# A minibinder on the surface of ribonuclease VapC

The surface this binder covers on bacterial ribonuclease VapC combines exposed strand edges, a hydrophobic groove lined by helices, and a rim of loops bearing charged residues.

Target sequence: MNILVYAFREDCKDHEQYHTWLIDRLRGDEPVGYNGVIDSNFVRIVTQPKIFQPPSEPETAFTFLRDVRSAPVSTLVQEGPRHWEIFERLCLKAGARANLVPDAYIAALAMENGATLYTADRGFARFPGLRRQHPLEDI

The 73-residue starting design laid a short N-terminal strand in the groove and rested its first and third helices against the rim.

Starting binder: SDGLFGAKPKPDSGLSPEEKREVLLNIARQAAEKSAGDPALQQRYLDLIAEVRASPASDVDAQYERYRAIRRQ

Folding the sequences together gives this model.
């Protein structure tokens, strides 16, 4: 599950902890990376009536993303010259197929940039060499 | 698809010094762009970028700490 969803929706479990965690990161002195694949998936999830009742309005979702992206430490993380090679290697080594392919794509973004992926999804443990951290378990 | 990136060059990141330099330049360039409304702050990031480009890549860890110091001000 996308940790931005937990920080945004007040009806999510541990919402206050994720929200505080996010604000502390955005106010800190270390870069916080964002990406269009992750952010578009956030909008899809929070506007989905089968997941949230009531679903969020798109305008509210984009306002939240704008606030995150405009923070001084927020940095766009995009595919660089080495991303495709890393991505392919993760898919072949971790056997990423179908629904796991987007996860390998995101893992490759983190690895190319020497970044830690903050996620509550333990499925990312399958990618060798990926540094990852659960936001609420790094205490 | 899930997550946020804690994008920073670290000594144990698995990146070469040259790769770390490119990551730091990307971070600093974006910070400079975001600081266009504060010319003094923007100049501090531009000065850092110039130093990183003029220095050996082995200096990158110290230069990352200078980036963080600018942000803390």
């Amino acid at each position: 599950m996308n940790i931005l969803v937990y920080a945004f929706r007040e009806d999510c479990k541990d919402h206050e902890q994720y929200h505080t965690w996010l604000i502390d990161r955005l106010r800190g002195d270390e870069p916080v990376g964002y990406n269009g694949v992750i952010d578009s998936n956030f909008v899809r999830i929070v506007t989905q009536p089968k997941i949230f009742q009531p679903p969020s309005e798109p305008e509210t979702a984009f306002t939240f993303l704008r606030d995150v992206r405009s923070a001084p430490v927020s940095t766009l993380v995009q595919e660089g010259p080495r991303h495709w090679e890393i991505f392919e290697r993760l898919c072949l080594k971790a056997g990423a197929r179908a629904n796991l392919v987007p996860d390998a794509y995101i893992a490759a973004l983190a690895m190319e940039n020497g970044a830690t992926l903050y996620t509550a999804d333990r499925g990312f443990a399958r990618f060798p060499g990926l540094r990852r951290q659960h936001p609420l378990e790094d205490i | 698809s899930d997550g946020l990136f804690g994008a920073k060059p670290k000594p144990d990141s698995g990146l070469s010094p040259e790769e770390k330099r490119e990551v730091l330049l990307n971070i600093a360039r974006q910070a400079a762009e975001k600081s266009a409304g504060d010319p003094a702050l923007q100049q501090r990031y531009l000065d850092l970028i110039a130093e990183v480009r003029a220095s050996p890549a082995s200096d990158v860890d110290a230069q990352y700490e200078r980036y963080r110091a600018i942000r803390r001000q």

All structures and binding effects here were computed rather than measured, and may be mistaken. Each mutant was compared with the baseline, meaning the best design up to that point. Replacements always refer to the binder.

## The helices against the rim

In p.Gln30Asn, the replaced glutamine sat on the first helix, touching target Thr75 and Leu76 and hydrogen bonding to the Leu76 backbone. Predicted binding was reduced. Asparagine bonded to Thr75 but lost Leu76, whose backbone was taken up by binder Asn26. The shorter side chain probably lacked the reach this site favors.

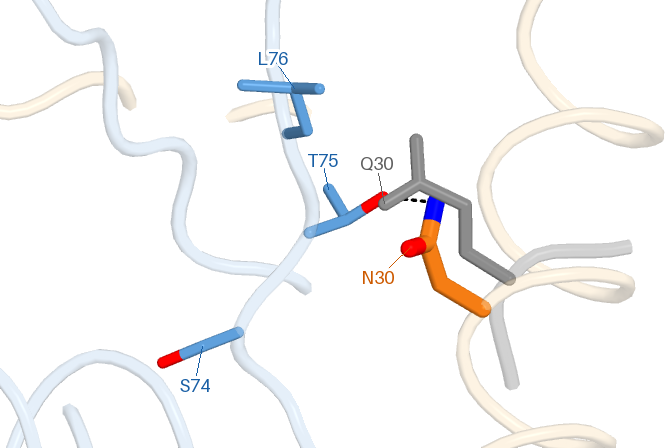
The p.Gln30Asn site, with the old side chain in gray, the new one in orange, and target Ser74, Thr75 and Leu76 in blue. Here and below, any dashes link polar atoms that lie close in one sampled model; the text counts only contacts that most of the models share.

On the third helix, p.Arg71Ile replaced an arginine that bonded to the backbone of target Gly28 and lay against Asp29, Pro72 and Val73. This mutant was predicted to bind much more tightly and became the baseline. Isoleucine gave up the hydrogen bond but kept the packing, and binder Ser1, Lys10 and Ile27 gained contacts. A compact hydrophobic group may suit the proline and valine better than a flexible, charged one.

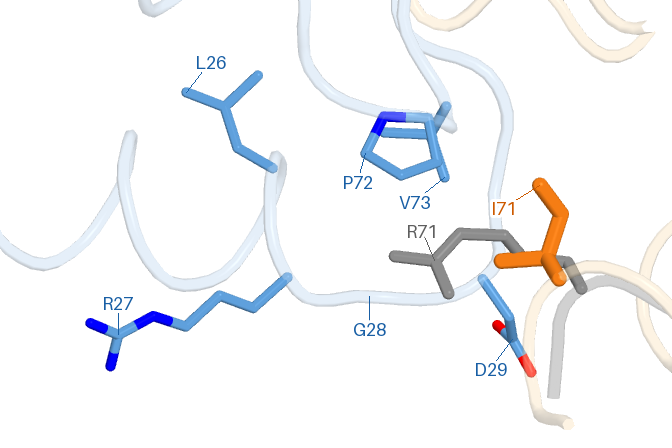
Replacement p.Arg71Ile beside target Gly28, Asp29, Pro72 and Val73.

## The groove and its borders

The strand replacement p.Leu4Phe enlarged a leucine that rested on target Trp21 and Val32 and paired its backbone with Tyr118. It underperformed in silico. The ring kept those contacts and also reached target Ile3, Leu4 and Leu22, but binder Ser1 and Ile27 lost contacts. Accommodating the extra bulk may have shifted the binder.

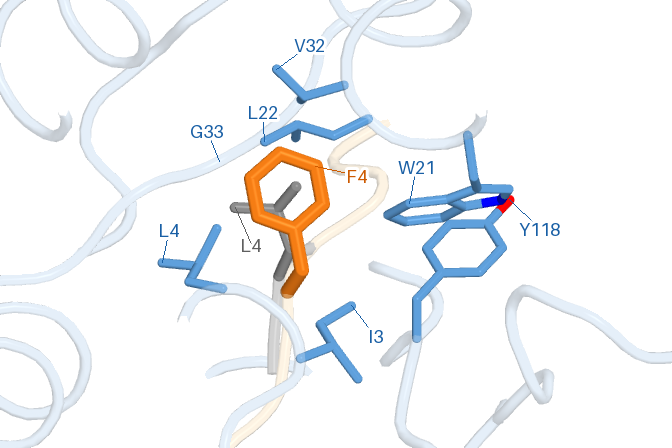
Target Ile3, Trp21, Leu22 and Val32 around p.Leu4Phe.

With p.Gln30Ala, a methyl group took the place of the side chain that packed and hydrogen bonded along target Thr75 and Leu76. Predicted binding was greatly reduced. Only a contact with Thr75 survived. Since asparagine had retained some hydrogen bonding and cost less, these polar links probably mattered.

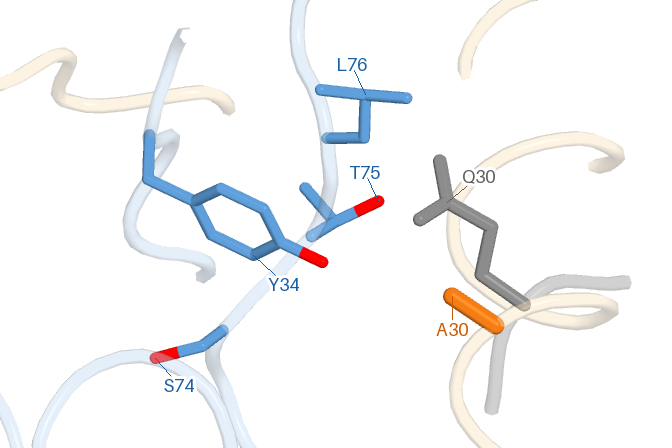
Replacement p.Gln30Ala facing target Ser74, Thr75 and Leu76.

In the loop after the strand, p.Ser13Thr added a methyl group to a serine touching target Gly114. The mutant was predicted to bind more weakly. Threonine kept the same contact, while binder Ile27 lost target Thr75. Nothing local clearly explained the result.

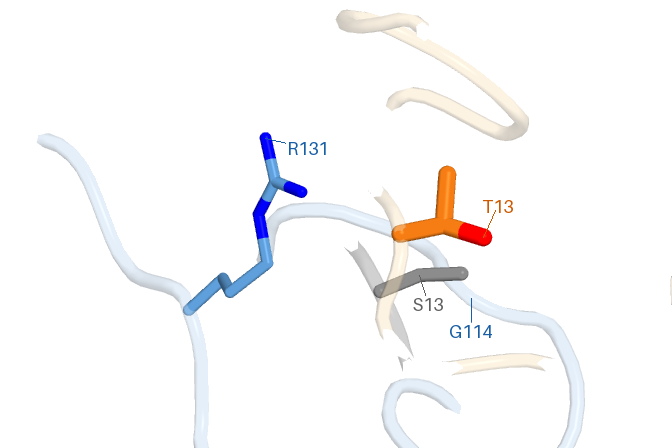
The p.Ser13Thr site near target Gly114 and Arg131.

Replacement p.Phe5Leu altered a strand residue enclosed by target Gly33, Ile38, Val77, Ile106, Leu109, Ala110, Ala115 and Leu117. In silico, it underperformed the baseline. Leucine preserved the backbone bond to Gly33 but lost Ile106, Leu109, Ala115 and Leu117, and hydrogen bonds from binder Ser1 and Asp2 disappeared. It probably left the pocket underfilled.

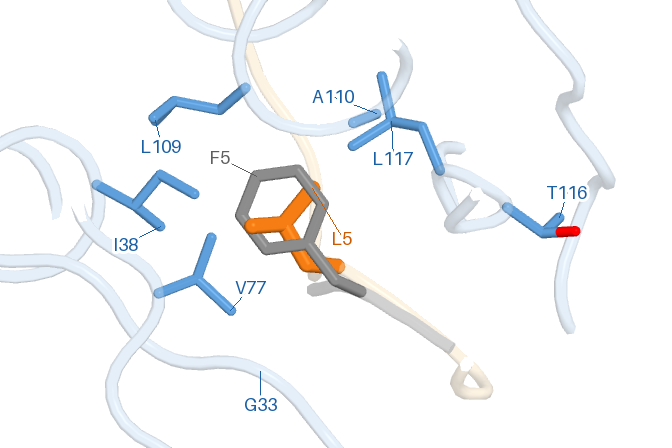
Replacement p.Phe5Leu among target Ile38, Val77, Leu109 and Leu117.

Just beyond the strand, p.Lys8Tyr exchanged a lysine that leaned on target Pro31. Predicted binding was greatly improved, and Tyr8 joined Ile71 in the baseline. Tyrosine touched that same proline, so the gain involved no new partner. Aromatic rings often stack well on proline, which offers a plausible explanation.

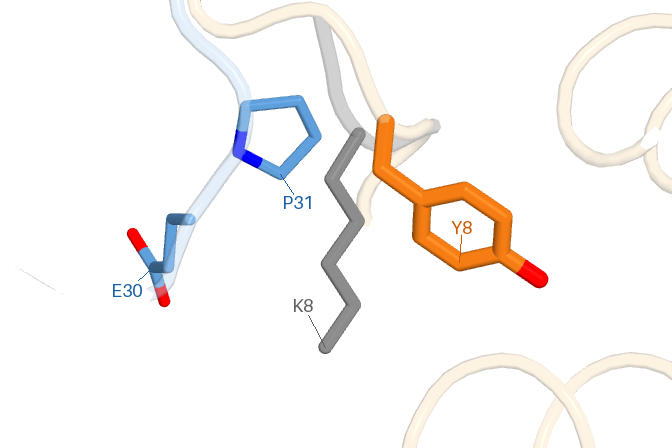
Target Pro31 and Glu30 alongside p.Lys8Tyr.

## The strand and the N-terminus

Replacement p.Leu4Asp introduced a charge where the leucine now contacted target Ile3, Leu4, Trp21, Val32 and Tyr34. This mutant was predicted to bind far more weakly. Aspartate held the backbone pairing with target Tyr118 but packed only against Ile3 and Trp21. Lost hydrophobic contact and the cost of burying a carboxylate were the likely causes.

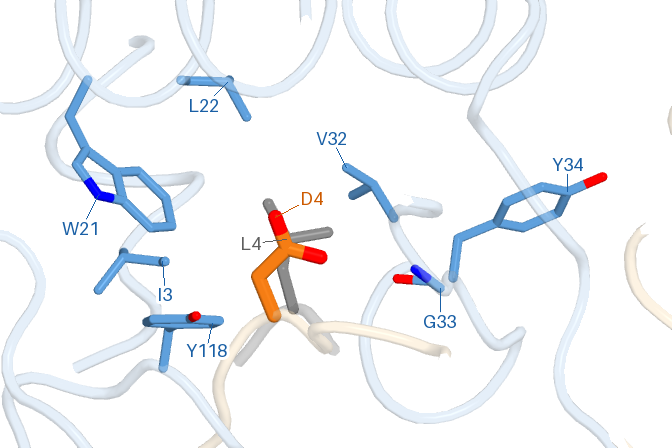
The p.Leu4Asp site with target Ile3, Trp21, Val32 and Tyr34.

At the N-terminus, p.Ser1Thr changed a residue whose backbone bonded to target Asn2 and Asn41. Predicted binding was essentially unchanged, and serine was kept. Threonine lost the Asn2 bond while meeting target Pro102 and Ile106, perhaps an even trade.

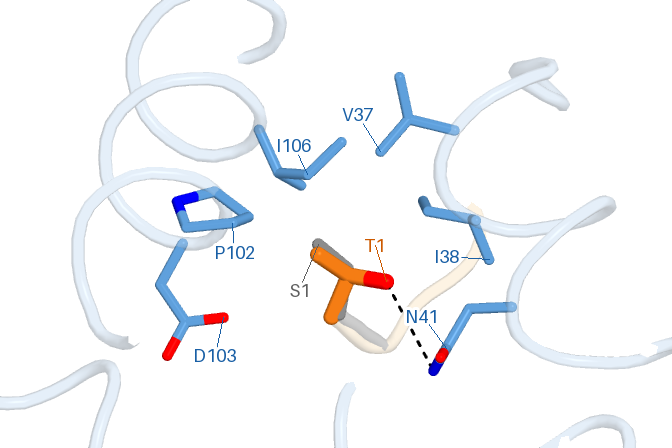
Replacement p.Ser1Thr near target Asn41, Pro102 and Ile106.

In p.Leu4Glu, a longer acid replaced the leucine lying against target Trp21, Val32 and their neighbors. The mutant underperformed in silico. Glutamate retained the backbone pairing, but its packing shrank to target Ile3 and Leu4, and its charge approached target Asp39. Again, an acid seemed poorly matched to this largely nonpolar site.

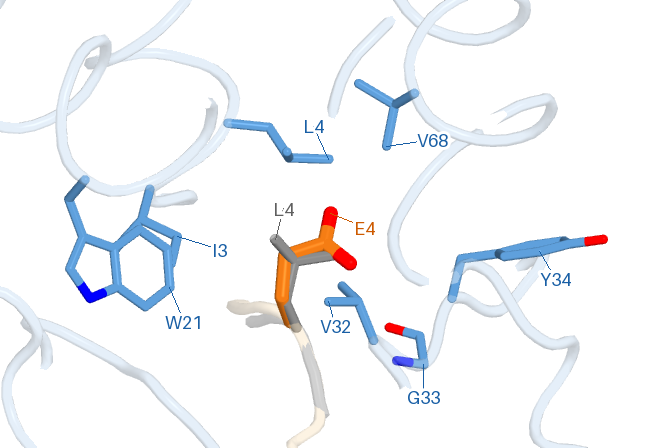
Target Ile3, Leu4, Trp21 and Val32 around p.Leu4Glu.

Next, p.Phe5Leu was repeated on the baseline containing Tyr8, where the ring still spanned the pocket from target Ile38 to Leu117. Once more, predicted binding was reduced. This time leucine kept Ala115 and Leu117 but lost Ile38, Ile106 and Leu109, suggesting that it could not reach all the walls at once.

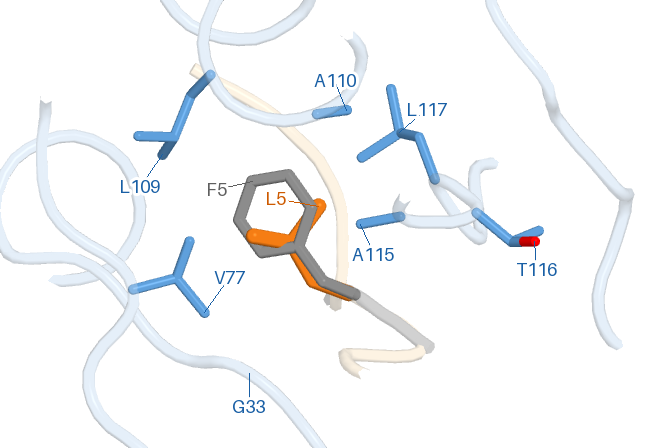
Replacement p.Phe5Leu with target Val77, Ala110, Ala115 and Leu117.

Replacement p.Phe5Ile put a β-branched side chain in place of the same enclosed ring. The resulting design was predicted to bind more weakly. Isoleucine touched only target Gly33, Val77 and Leu109, and neighboring binder Leu4 lost some packing. Hydrophobicity alone was apparently insufficient here.

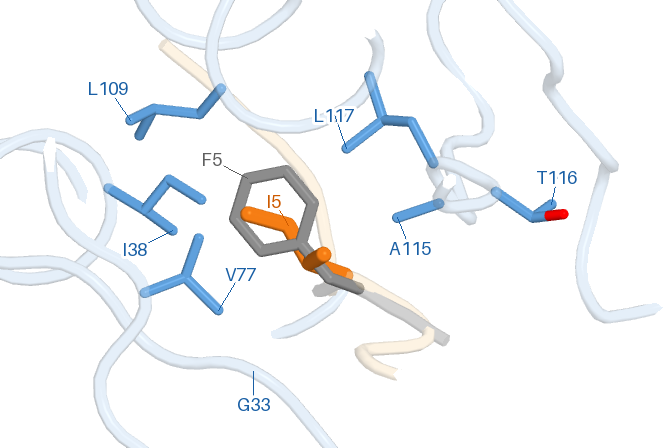
The p.Phe5Ile site with target Gly33, Val77 and Leu109.

## The first helix and the target backbone

In p.Lys34Tyr, the original lysine touched target Ser70 and hydrogen bonded to the backbones of Arg69, Ala71 and Ser74. Predicted binding was reduced. The new tyrosine lost that network and merely grazed the target's own Tyr34. An ammonium group can donate to several carbonyls together, which a phenol probably could not reproduce.

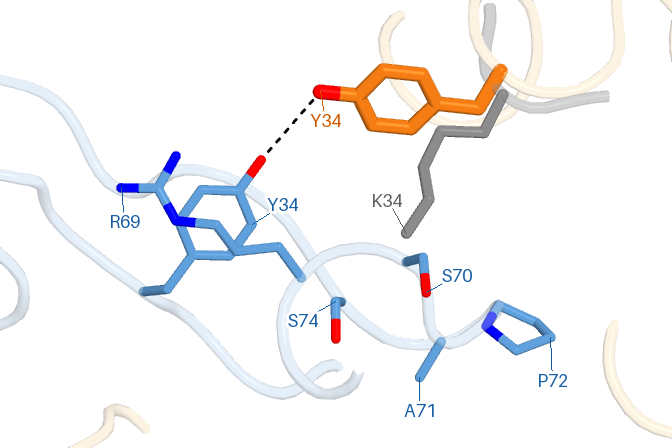
Replacement p.Lys34Tyr beside target Arg69, Ser70, Ala71 and Ser74.

## The strand and its flanking loops

Ahead of the strand, p.Gly3Ala added a side chain where glycine only brushed target Asn2, Ile3, Ile38, Leu117 and Tyr118. It roughly matched the baseline in silico and was not carried forward. Alanine settled against Leu117, and binder Ser1 and Asp2 gained contacts. There seemed to be room for a methyl group, but little benefit.

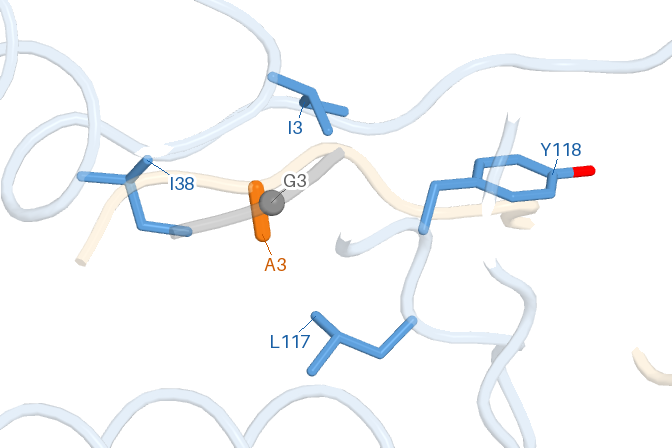
Target Ile3, Ile38, Leu117 and Tyr118 around p.Gly3Ala.

Replacement p.Leu4Tyr set a phenol in the leucine's site among target Ile3, Leu4, Trp21, Val32 and Tyr34. Weaker binding was predicted. Tyrosine added target Leu22, Gly33 and Val68 while losing Tyr34. As with phenylalanine, broader contact did not help, suggesting that leucine's shape fitted better.

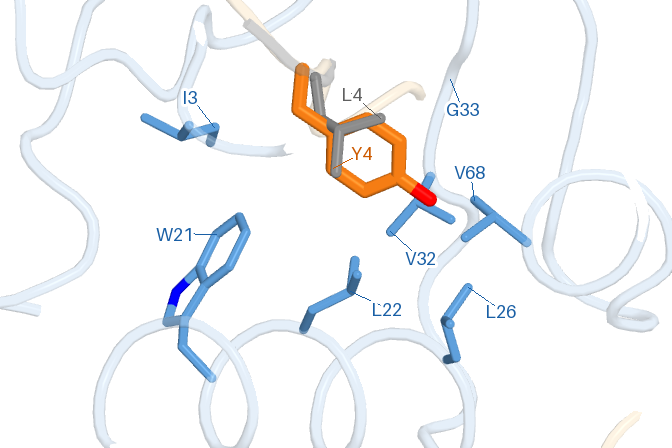
Replacement p.Leu4Tyr among target Trp21, Leu22, Val32 and Val68.

With p.Ser13Asp, the loop serine against target Gly114 became an acid. This mutant underperformed in silico. Aspartate made only glancing contact with target Gly114 and Arg131. Binder Asp12 gained a backbone bond to Arg131, but binder Glu19 lost its salt bridge to target Arg82. Taken with the threonine result, this hinted that the loop prefers a small residue here.

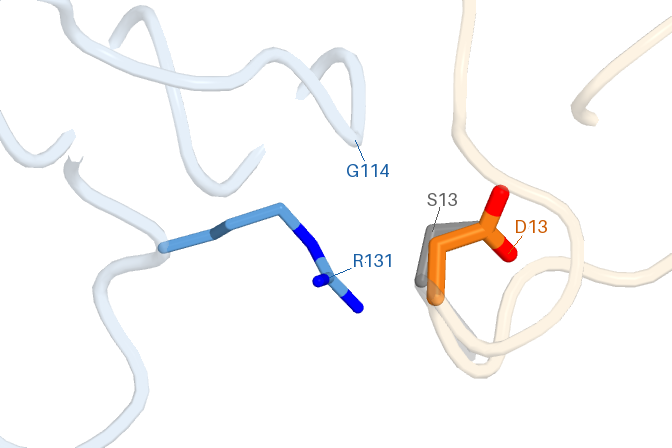
The p.Ser13Asp site with target Gly114 and Arg131.

Replacement p.Phe5Trp enlarged the ring seated among target Ile38, Val77, Leu109 and their neighbors. Predicted binding was sharply reduced. Tryptophan kept every partner and added target Tyr34 and Asn35, but binder Leu4 lost packing and binder Gln30 lost its bond to target Thr75. The indole probably overfilled the pocket and disturbed the surrounding interface.

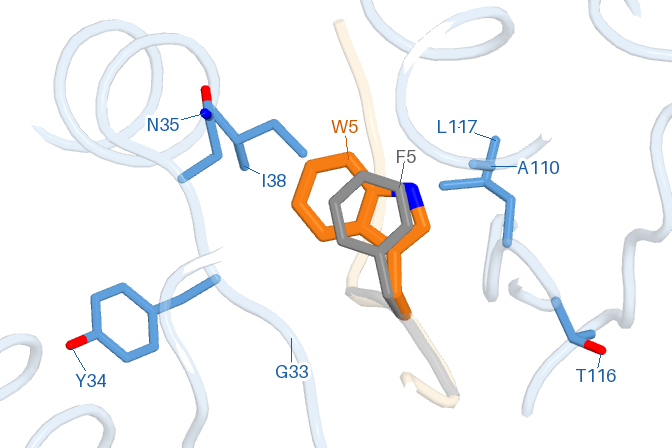
Target Tyr34, Asn35, Ile38 and Leu117 around p.Phe5Trp.

In p.Lys10Gly, a loop side chain lying against target Arg131 was removed. Predicted binding was about the same, so the baseline stood. Glycine left Arg131 and scarcely reached target Gly114. The contact between two positively charged residues had probably contributed little.

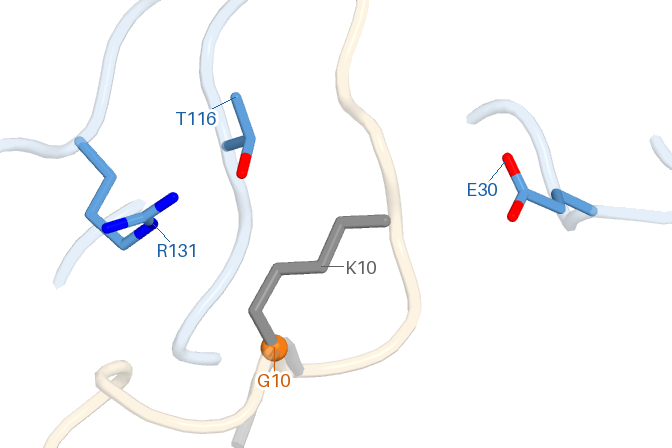
Replacement p.Lys10Gly near target Glu30, Thr116 and Arg131.

## The interface as a whole

The best design was p.Lys8Tyr/p.Arg71Ile, which was predicted to bind much more tightly than the starting binder, with a confidently modelled interface.

Final binder: SDGLFGAYPKPDSGLSPEEKREVLLNIARQAAEKSAGDPALQQRYLDLIAEVRASPASDVDAQYERYRAIIRQ

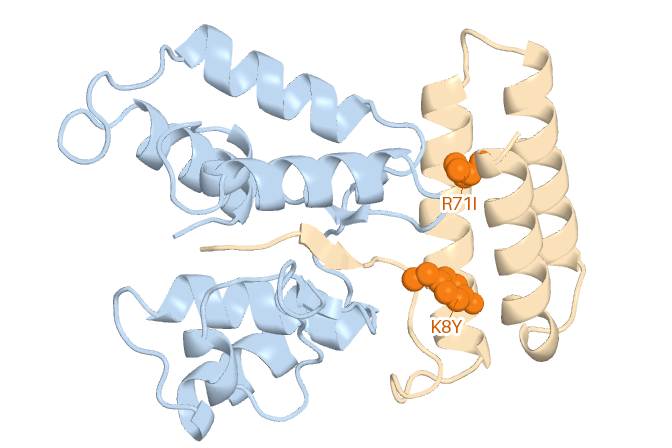
The final complex, with the target in pale blue, the binder in pale orange, and binder Tyr8 and Ile71 as orange spheres.

The predictions favor a binder strand that pairs its backbone with target Gly33, Thr116 and Tyr118 and carries closely fitted hydrophobic side chains. At binder position 4, that means leucine rather than an acid or an aromatic ring. At position 5 it means phenylalanine, avoiding smaller aliphatic residues and especially tryptophan.

Along the first helix, they favor long polar side chains that reach the target backbone, as binder Gln30 and Lys34 did. At the rim, they favor an aromatic residue at binder position 8 against target Pro31, and a compact hydrophobic one at position 71 against target Pro72 and Val73. Binder positions 1, 3 and 10 tolerated the replacements tried, whereas position 13 did best as serine. Bulk added to the groove simply to make more contacts is best avoided.